User: I have a 94-residue minibinder and its target, a TerB family tellurite resistance protein from Cryomorphaceae.

Target: MEATLSKDTVALIDKLKSLVEKKGIVKDDVVKLLTELRPHFIEQKEPLITRVTRLTAEYIDDKGTFDINLLAEEDEEGNIDQDIDMNSEDSFNDVKENFLYLLDLFAHPENSVNKEELQRIKAIYLDRDMF

Starting design: SEEEEIEEKIRKLKKAIEKLKNDLKELEKEIKRILKKLKLFKKGSPEHEKLIKKLNEVKEEKVLIKIVLPQDKKQLPEERRRLRRERRRRRRRN

Backbone model:
């Protein structure tokens, strides 16, 4: 195995980060880049990231955005609201921040904590029954 | 300690193997759902083509797990042998 991601994989992740930082989630552009990225994770023998990349592309293709708050914290009652309030004036920045967090997880597959996070995110997608 | 480090590696490896097995079961269920949905749309329709593409992608993910899972399973007895050697070495040091 490559102990690190290939240069082509890193370049695609960086291209996707740059796109999202500049424009937010432009549905067709983001889905296209995720689709280009996924085969590189297959080649590098990363089954979880390969699957999460597909599920992310499917989610964005269906919803037009990434309205999932991966960084949500428990309230005083122990509840977690994992939806970004798309009517909030902060929504554009919240979507960007959460999607960039996901891309950071893709960029560091060697970290076992990141793989635990990817499993959690997969479970969020599956629970929402979008696939 | 060296013993504790090997024990932690074994625990992480067991967890990774179990997650791969569970992911494989999830993918097999997804394949069954896609096959059922394919019956709802005419061949050549956009919906049918989209489902075929998704089916192929899910099958790719399944194949990838079937490649990776045996590699992880092979590491487990190696780490267990390493743990037994470390435990024997510590007894002899007493």
């Amino acid at each position: 195995m490559e102990a690190t991601l290939s240069k082509d994989t890193v370049a695609l992740i960086d291209k996707l980060k740059s796109l999202v930082e500049k424009k937010g989630i432009v549905k067709d552009d983001v889905v296209k880049l995720l689709t280009e990225l996924r085969p590189h994770f297959i080649e590098q023998k990363e089954p979880l990231i390969t699957r999460v990349t597909r599920l992310t592309a499917e989610y964005i293709d269906d919803k037009g955005t990434f309205d999932i708050n991966l960084l949500a914290e428990e309230d005083e009652e122990g509840n977690i609201d994992q939806d970004i309030d798309m009517n909030s004036e902060d929504s554009f920045n919240d979507v960007k921040e959460n999607f960039l967090y996901l891309l950071d997880l893709f960029a560091h597959p060697e970290n076992s904590v990141n793989k635990e996070e990817l499993q959690r995110i997969k479970a969020i997608y599956l629970d929402r029954d979008m696939f | 300690s060296e013993e504790e480090e090997i024990e932690e590696k074994i625990r992480k490896l067991k967890k990774a193997i179990e997650k791969l097995k569970n992911d494989l079961k999830e993918l097999e269920k997804e394949i069954k759902r896609i096959l059922k949905k394919l019956k709802l749309f005419k061949k050549g329709s956009p919906e049918h083509e989209k489902l075929i593409k998704k089916l192929n992608e899910v099958k790719e993910e399944k194949v990838l797990i079937k490649i990776v899972l045996p590699q992880d399973k092979k590491q487990l007895p190696e780490e267990r042998r390493r743990l037994r050697r470390e435990r024997r070495r510590r007894r002899r040091r007493n």

How does the binder sit?

Expert: Nothing here is measured in an assay; every structure and effect on binding is a model's prediction. The binder lays two helices against the target. Its L20, L64, I65 and V68 gather around target P47, while its acidic D23, E26, E30, E60 and E61 pair with a basic patch formed by target R38, R51, R54 and K122.

Each mutant is compared with the reference, the best design so far, and its mutations carry forward only if it becomes the new reference.

User: Binder E26 forms salt bridges with target R51 and K122, and binder V58 grazes target R54. Is E26W with V58E worth making?

Expert: Probably not; binding is predicted to fall sharply, with no reliable pose. Tryptophan cannot replace those salt bridges, a plausible cause, though V58E may contribute.

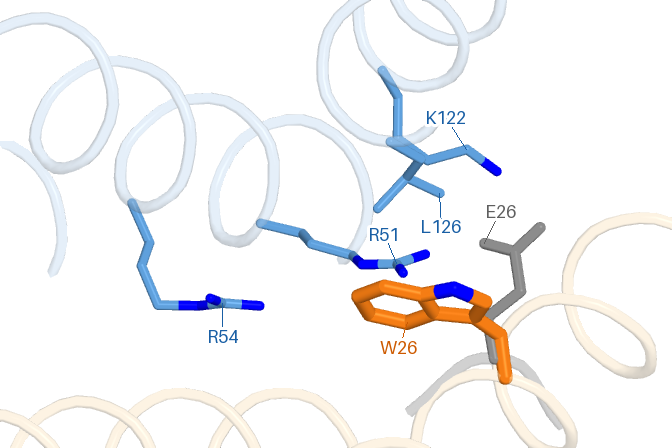
E26W overlaid on the reference pose near target R51 and K122, with the old side chain gray, the new one orange and target residues blue. Dashes in these pictures mark polar contacts in a single prediction; only those that persist from model to model count as bonds in the text.

User: Binder L64 packs against target I42, K45 and P47. Does L64M strengthen or weaken the complex?

Expert: It is predicted to weaken it. Methionine keeps those neighbors and also reaches target E46 and T50, but touching more need not mean fitting better. The branched, less flexible leucine probably suits this spot.

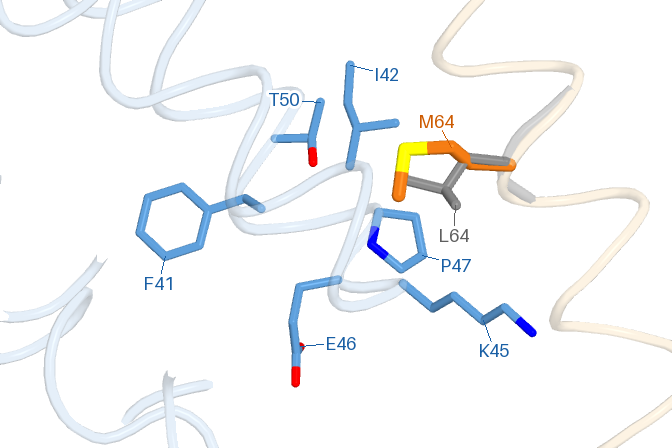
L64M among target I42, K45, E46, P47 and T50.

User: If we put K37I with L64K, changing that same leucine and a lysine that brushes target F131, does the binder hold on differently?

Expert: Yes, it is predicted to lose much of its hold, and no convincing pose emerges. A charge in the nonpolar contact beside target K45 is the likelier problem, but the two mutations are not separated.

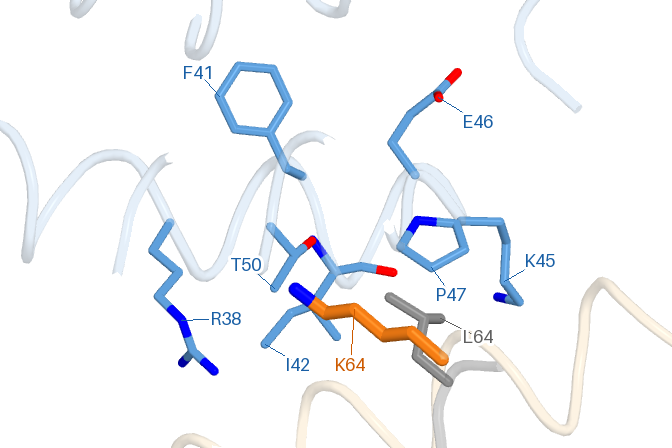
L64K overlaid on the reference pose near target I42, K45 and P47.

User: Binder I65 rests on target P47. Should I65K bind worse than the reference?

Expert: Yes, far worse by prediction, without a dependable pose. The proline ring offers a nonpolar surface, and covering it with lysine probably strands a charge away from water.

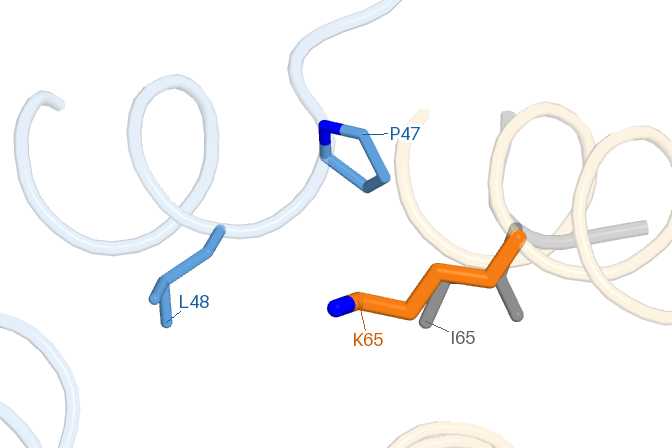
I65K overlaid on the reference pose beside target P47 and L48.

User: Binder D23 pairs with target R51 and K122 and hydrogen-bonds to Q119. What is the expected effect of D23F?

Expert: It is expected to diminish binding greatly. The pose shifts, and phenylalanine lands on target P47 and T50. Binder A16 and K19 meet target K45, but the bridges from binder K15 to target E116 and binder E26 to target K122 disappear. The aspartate seems to hold the first helix in position.

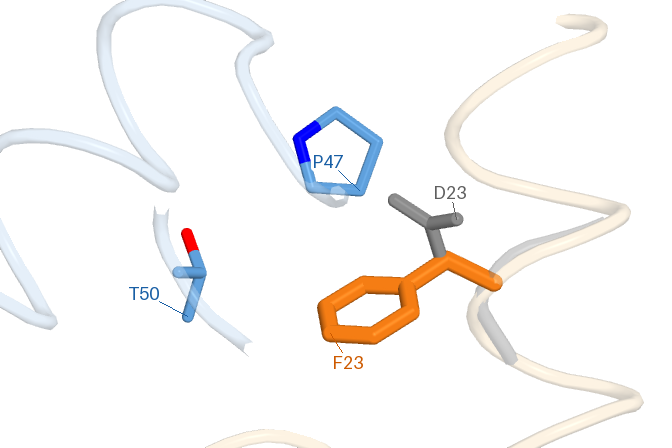
D23F near target P47 and T50, with the old binder overlaid on the new pose.

User: Binder K15 bridges to target E116, and binder E26 to target R51 and K122. Is K15N with E26R worthwhile?

Expert: Probably not; a large loss of binding is predicted, and the pose is uncertain. Both mutations remove charge pairs, and the arginine would face positive residues, so either could matter.

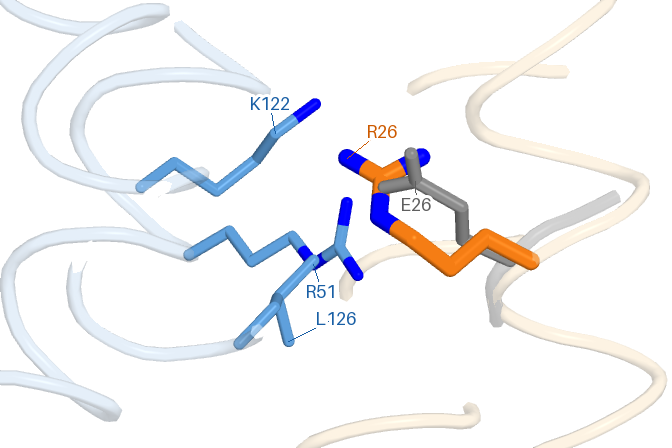
E26R overlaid on the reference pose near target R51, K122 and L126.

User: Neither I34 nor K73 of the binder steadily touches the target. Does I34V with K73E strengthen or weaken the complex?

Expert: It strengthens it in the prediction, so this mutant becomes the reference. Neither new residue makes a steady contact, leaving the gain unexplained. A more negative binder might suit the basic patch, but neither mutation is tested alone.

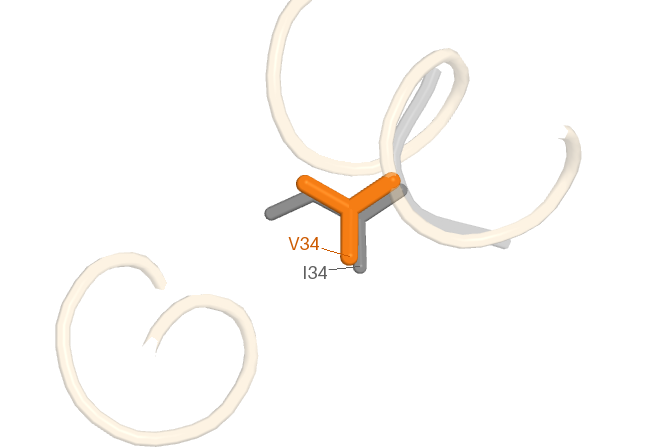
I34V, with no target residue close enough to draw.

User: Binder K12 skims target S112, and binder E60 pairs with target R38. Does K12E with E60N change the hold?

Expert: Yes, the predicted hold is much weaker. Binder E12 has no steady partner, and N60 only grazes target I42. Binder D23, E26 and E30 also lose links to target Q119, K122 and R51, respectively. Losing the R38 bridge may loosen the wider network, though K12E could share the blame.

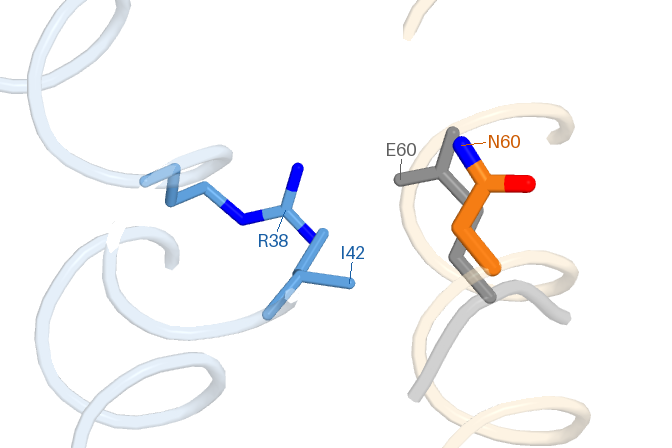
E60N beside target R38 and I42.

User: Binder R33 has no steady target contact. Should R33A bind worse than the reference?

Expert: No, it is predicted to bind better, and it becomes the reference, retaining I34V and K73E. Alanine makes no steady contact either, so any reason is tentative: it favors helices, and it removes a positive charge from a binder facing a basic patch.

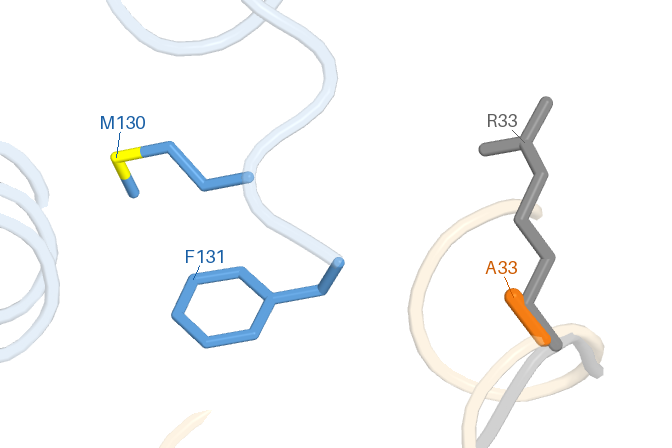
R33A near target M130 and F131.

User: Binder E30 now bridges target R51 and R54, while binder L64 still packs on target I42, K45 and P47. What should E30R with L64F do?

Expert: It is expected to diminish binding severely, leaving no trustworthy pose. Arginine would turn attraction into repulsion, and phenylalanine may crowd the leucine's site. Their shares cannot be told apart.

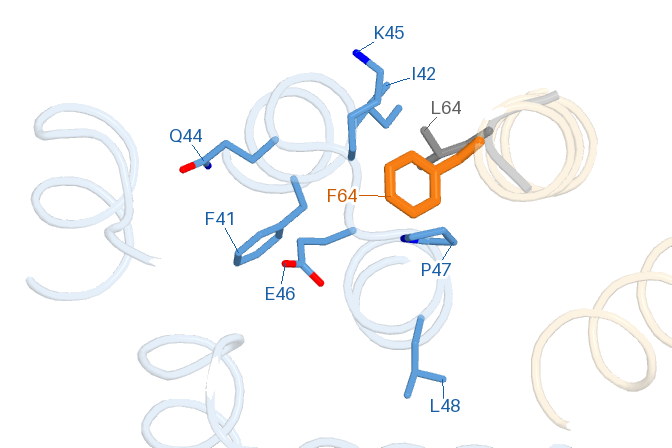
L64F overlaid on the reference pose near target I42, K45 and P47.

User: Binder R90, late in the second helix, has no steady partner on the target. Is R90Q worth it?

Expert: Not for binding; essentially no change is expected, so the reference stays. Glutamine makes no steady contact either. Removing positive charge apparently does not help everywhere.

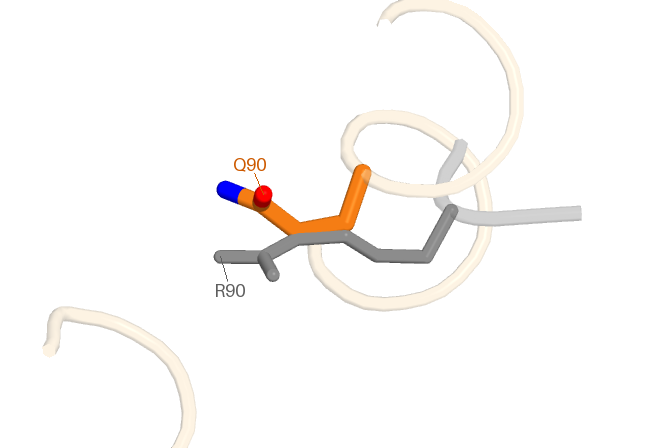
R90Q, with no target residue close enough to draw.

User: Binder L20 packs on target P47, and binder K54 pairs with target E58 while lying near target R54. Does L20Q with K54Q strengthen or weaken the complex?

Expert: It weakens it greatly in the model, which finds no reliable pose. One glutamine makes a nonpolar contact polar and the other gives up a salt bridge; either could be responsible.

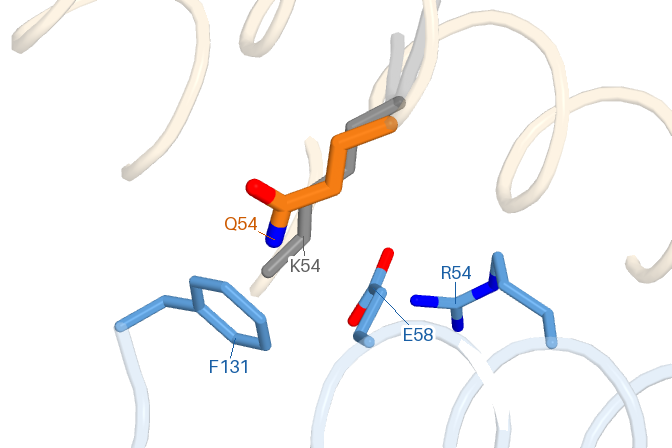
K54Q overlaid on the reference pose near target R54, E58 and F131.

User: Take binder K54 again, paired with target E58, and binder E26, paired with target R51 and K122. Does E26R with K54R alter the hold?

Expert: Yes, a far weaker hold is predicted, with no settled pose. K54R preserves charge, so suspicion falls on the reversal at 26. Every mutant lacking E26 fares badly, although each carries a second mutation.

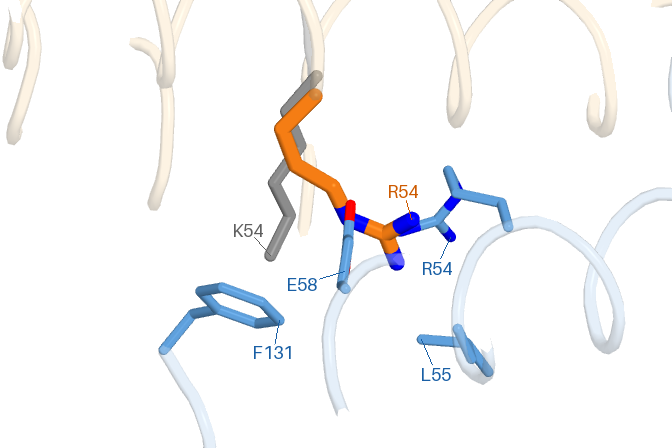
K54R overlaid on the reference pose near target R54, L55 and E58.

User: Binder K43 is in a loop, with no steady target contact. Binder E57 packs on target R38 and R54, has a backbone hydrogen bond with R38, and lies near target E58. Should K43P with E57L bind worse?

Expert: No, it is predicted to bind about the same, and is not kept. Proline makes no steady contact, while leucine preserves the packing and the hydrogen bond. Position 57 appears not to need a negative charge.

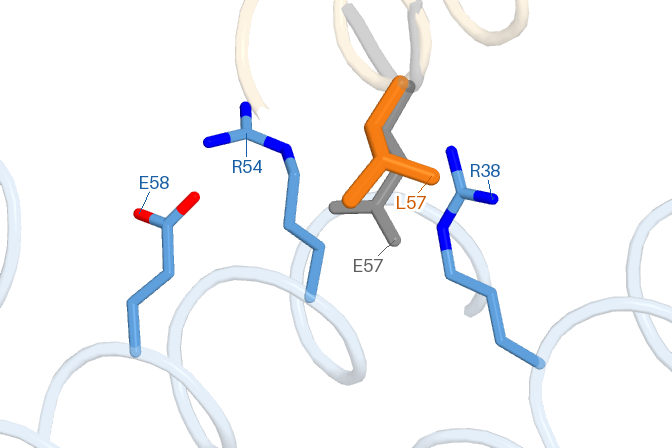
E57L beside target R38, R54 and E58.

User: What is expected from E57R alone, at that same contact with target R38 and R54?

Expert: Much weaker binding is expected. The new arginine has no steady contact, the pose shifts, and binder K15 and L20 lose target E116 and P47, respectively. A positive charge is probably repelled by the two target arginines, where neutral leucine is tolerated.

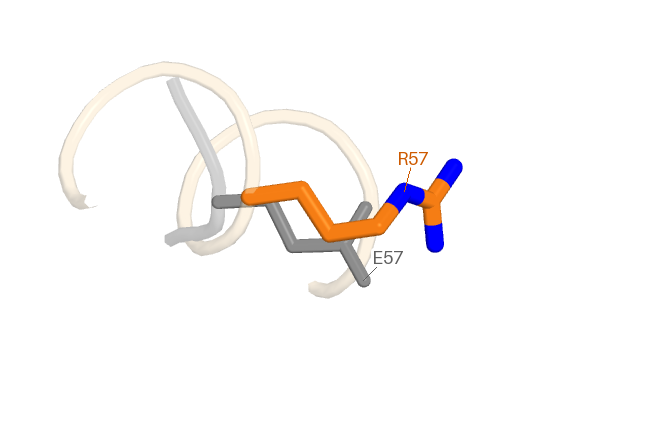
E57R, with the old binder overlaid on the new pose and no target residue close enough to draw.

User: Binder E57 lies against target R38 and R54, and binder E60 forms a salt bridge with that R38. Is E57Q with E60W worth making?

Expert: Probably not; predicted binding drops steeply. Glutamine keeps the packing and backbone hydrogen bond, but tryptophan only brushes target R38. The lost salt bridge is the likelier cause, consistent with the mutant containing E60N, though neither isolates position 60.

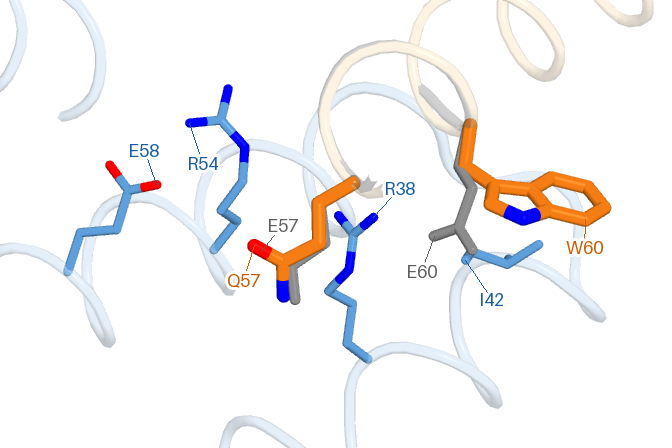
E57Q and E60W near target R38, I42, R54 and E58.

User: Binder L27 packs on target R51. Does L27E strengthen or weaken the complex?

Expert: Neither, by prediction, so the reference stands. Glutamate keeps the packing and bridges to target R51 and R54. However, binder D23 loses target R51, binder L20 loses target P47, and binder E30 lies close to the like-charged target E58. The gains and losses seem to cancel.

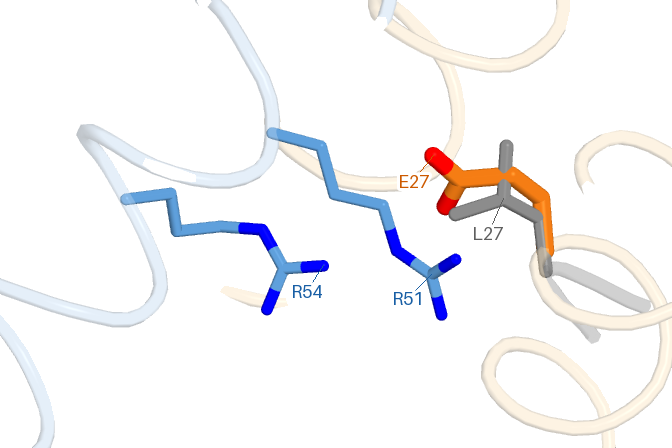
L27E beside target R51 and R54.

User: Binder E61 packs against target R38, R51 and R54, with salt bridges to R38 and R54. Does E61M change the hold?

Expert: Yes, it is predicted to weaken drastically, with no credible pose. Methionine offers a long side chain but no charge, suggesting that packing alone cannot satisfy this arginine cluster.

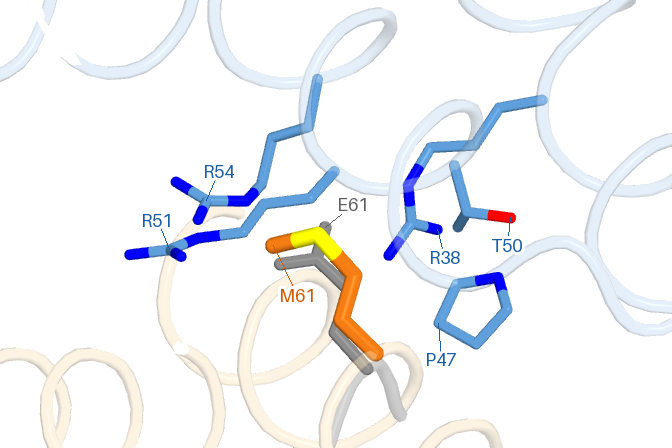
E61M overlaid on the reference pose near target R38, R51 and R54.

User: Which design is best overall?

Expert: The one with R33A, I34V and K73E. It is predicted to bind far better than the start, with a confidently modelled interface, although none of the three new residues steadily touches the target.

Final design: SEEEEIEEKIRKLKKAIEKLKNDLKELEKEIKAVLKKLKLFKKGSPEHEKLIKKLNEVKEEKVLIKIVLPQDEKQLPEERRRLRRERRRRRRRN

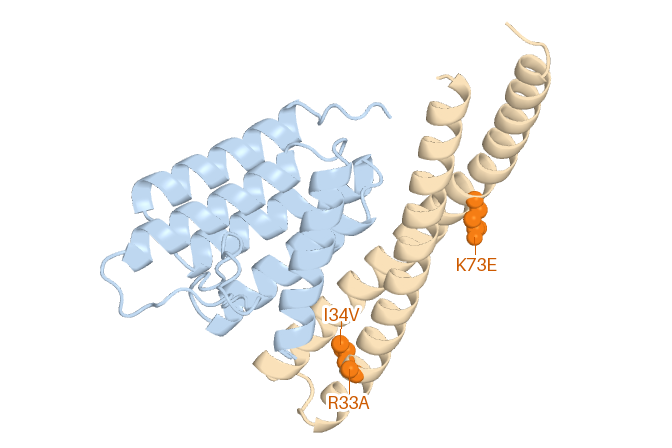
The final complex, with the target pale blue, the binder pale orange and the side chains that differ from the start as orange spheres.

User: What does this target want from a binder?

Expert: The predictions favor acidic residues facing target R38, R51, R54 and K122. Single mutations support binder D23 and E61, while the case for E26, E30 and E60 rests on double mutants. They also favor nonpolar side chains around target P47, especially binder I65 and L64, where even methionine falls short. Binder L20 and V68 complete that patch, and binder K15 and K54 pair with target E116 and E58, though none of these four is tested alone.

Binder position 27 accepts leucine or glutamate, and 57 appears to accept glutamate or leucine. The predictions argue against putting positive charge opposite the target's arginines, putting charge against P47, or trading salt bridges for large nonpolar side chains. They favor keeping the interface intact, with A33 and the pair V34 and E73 outside it.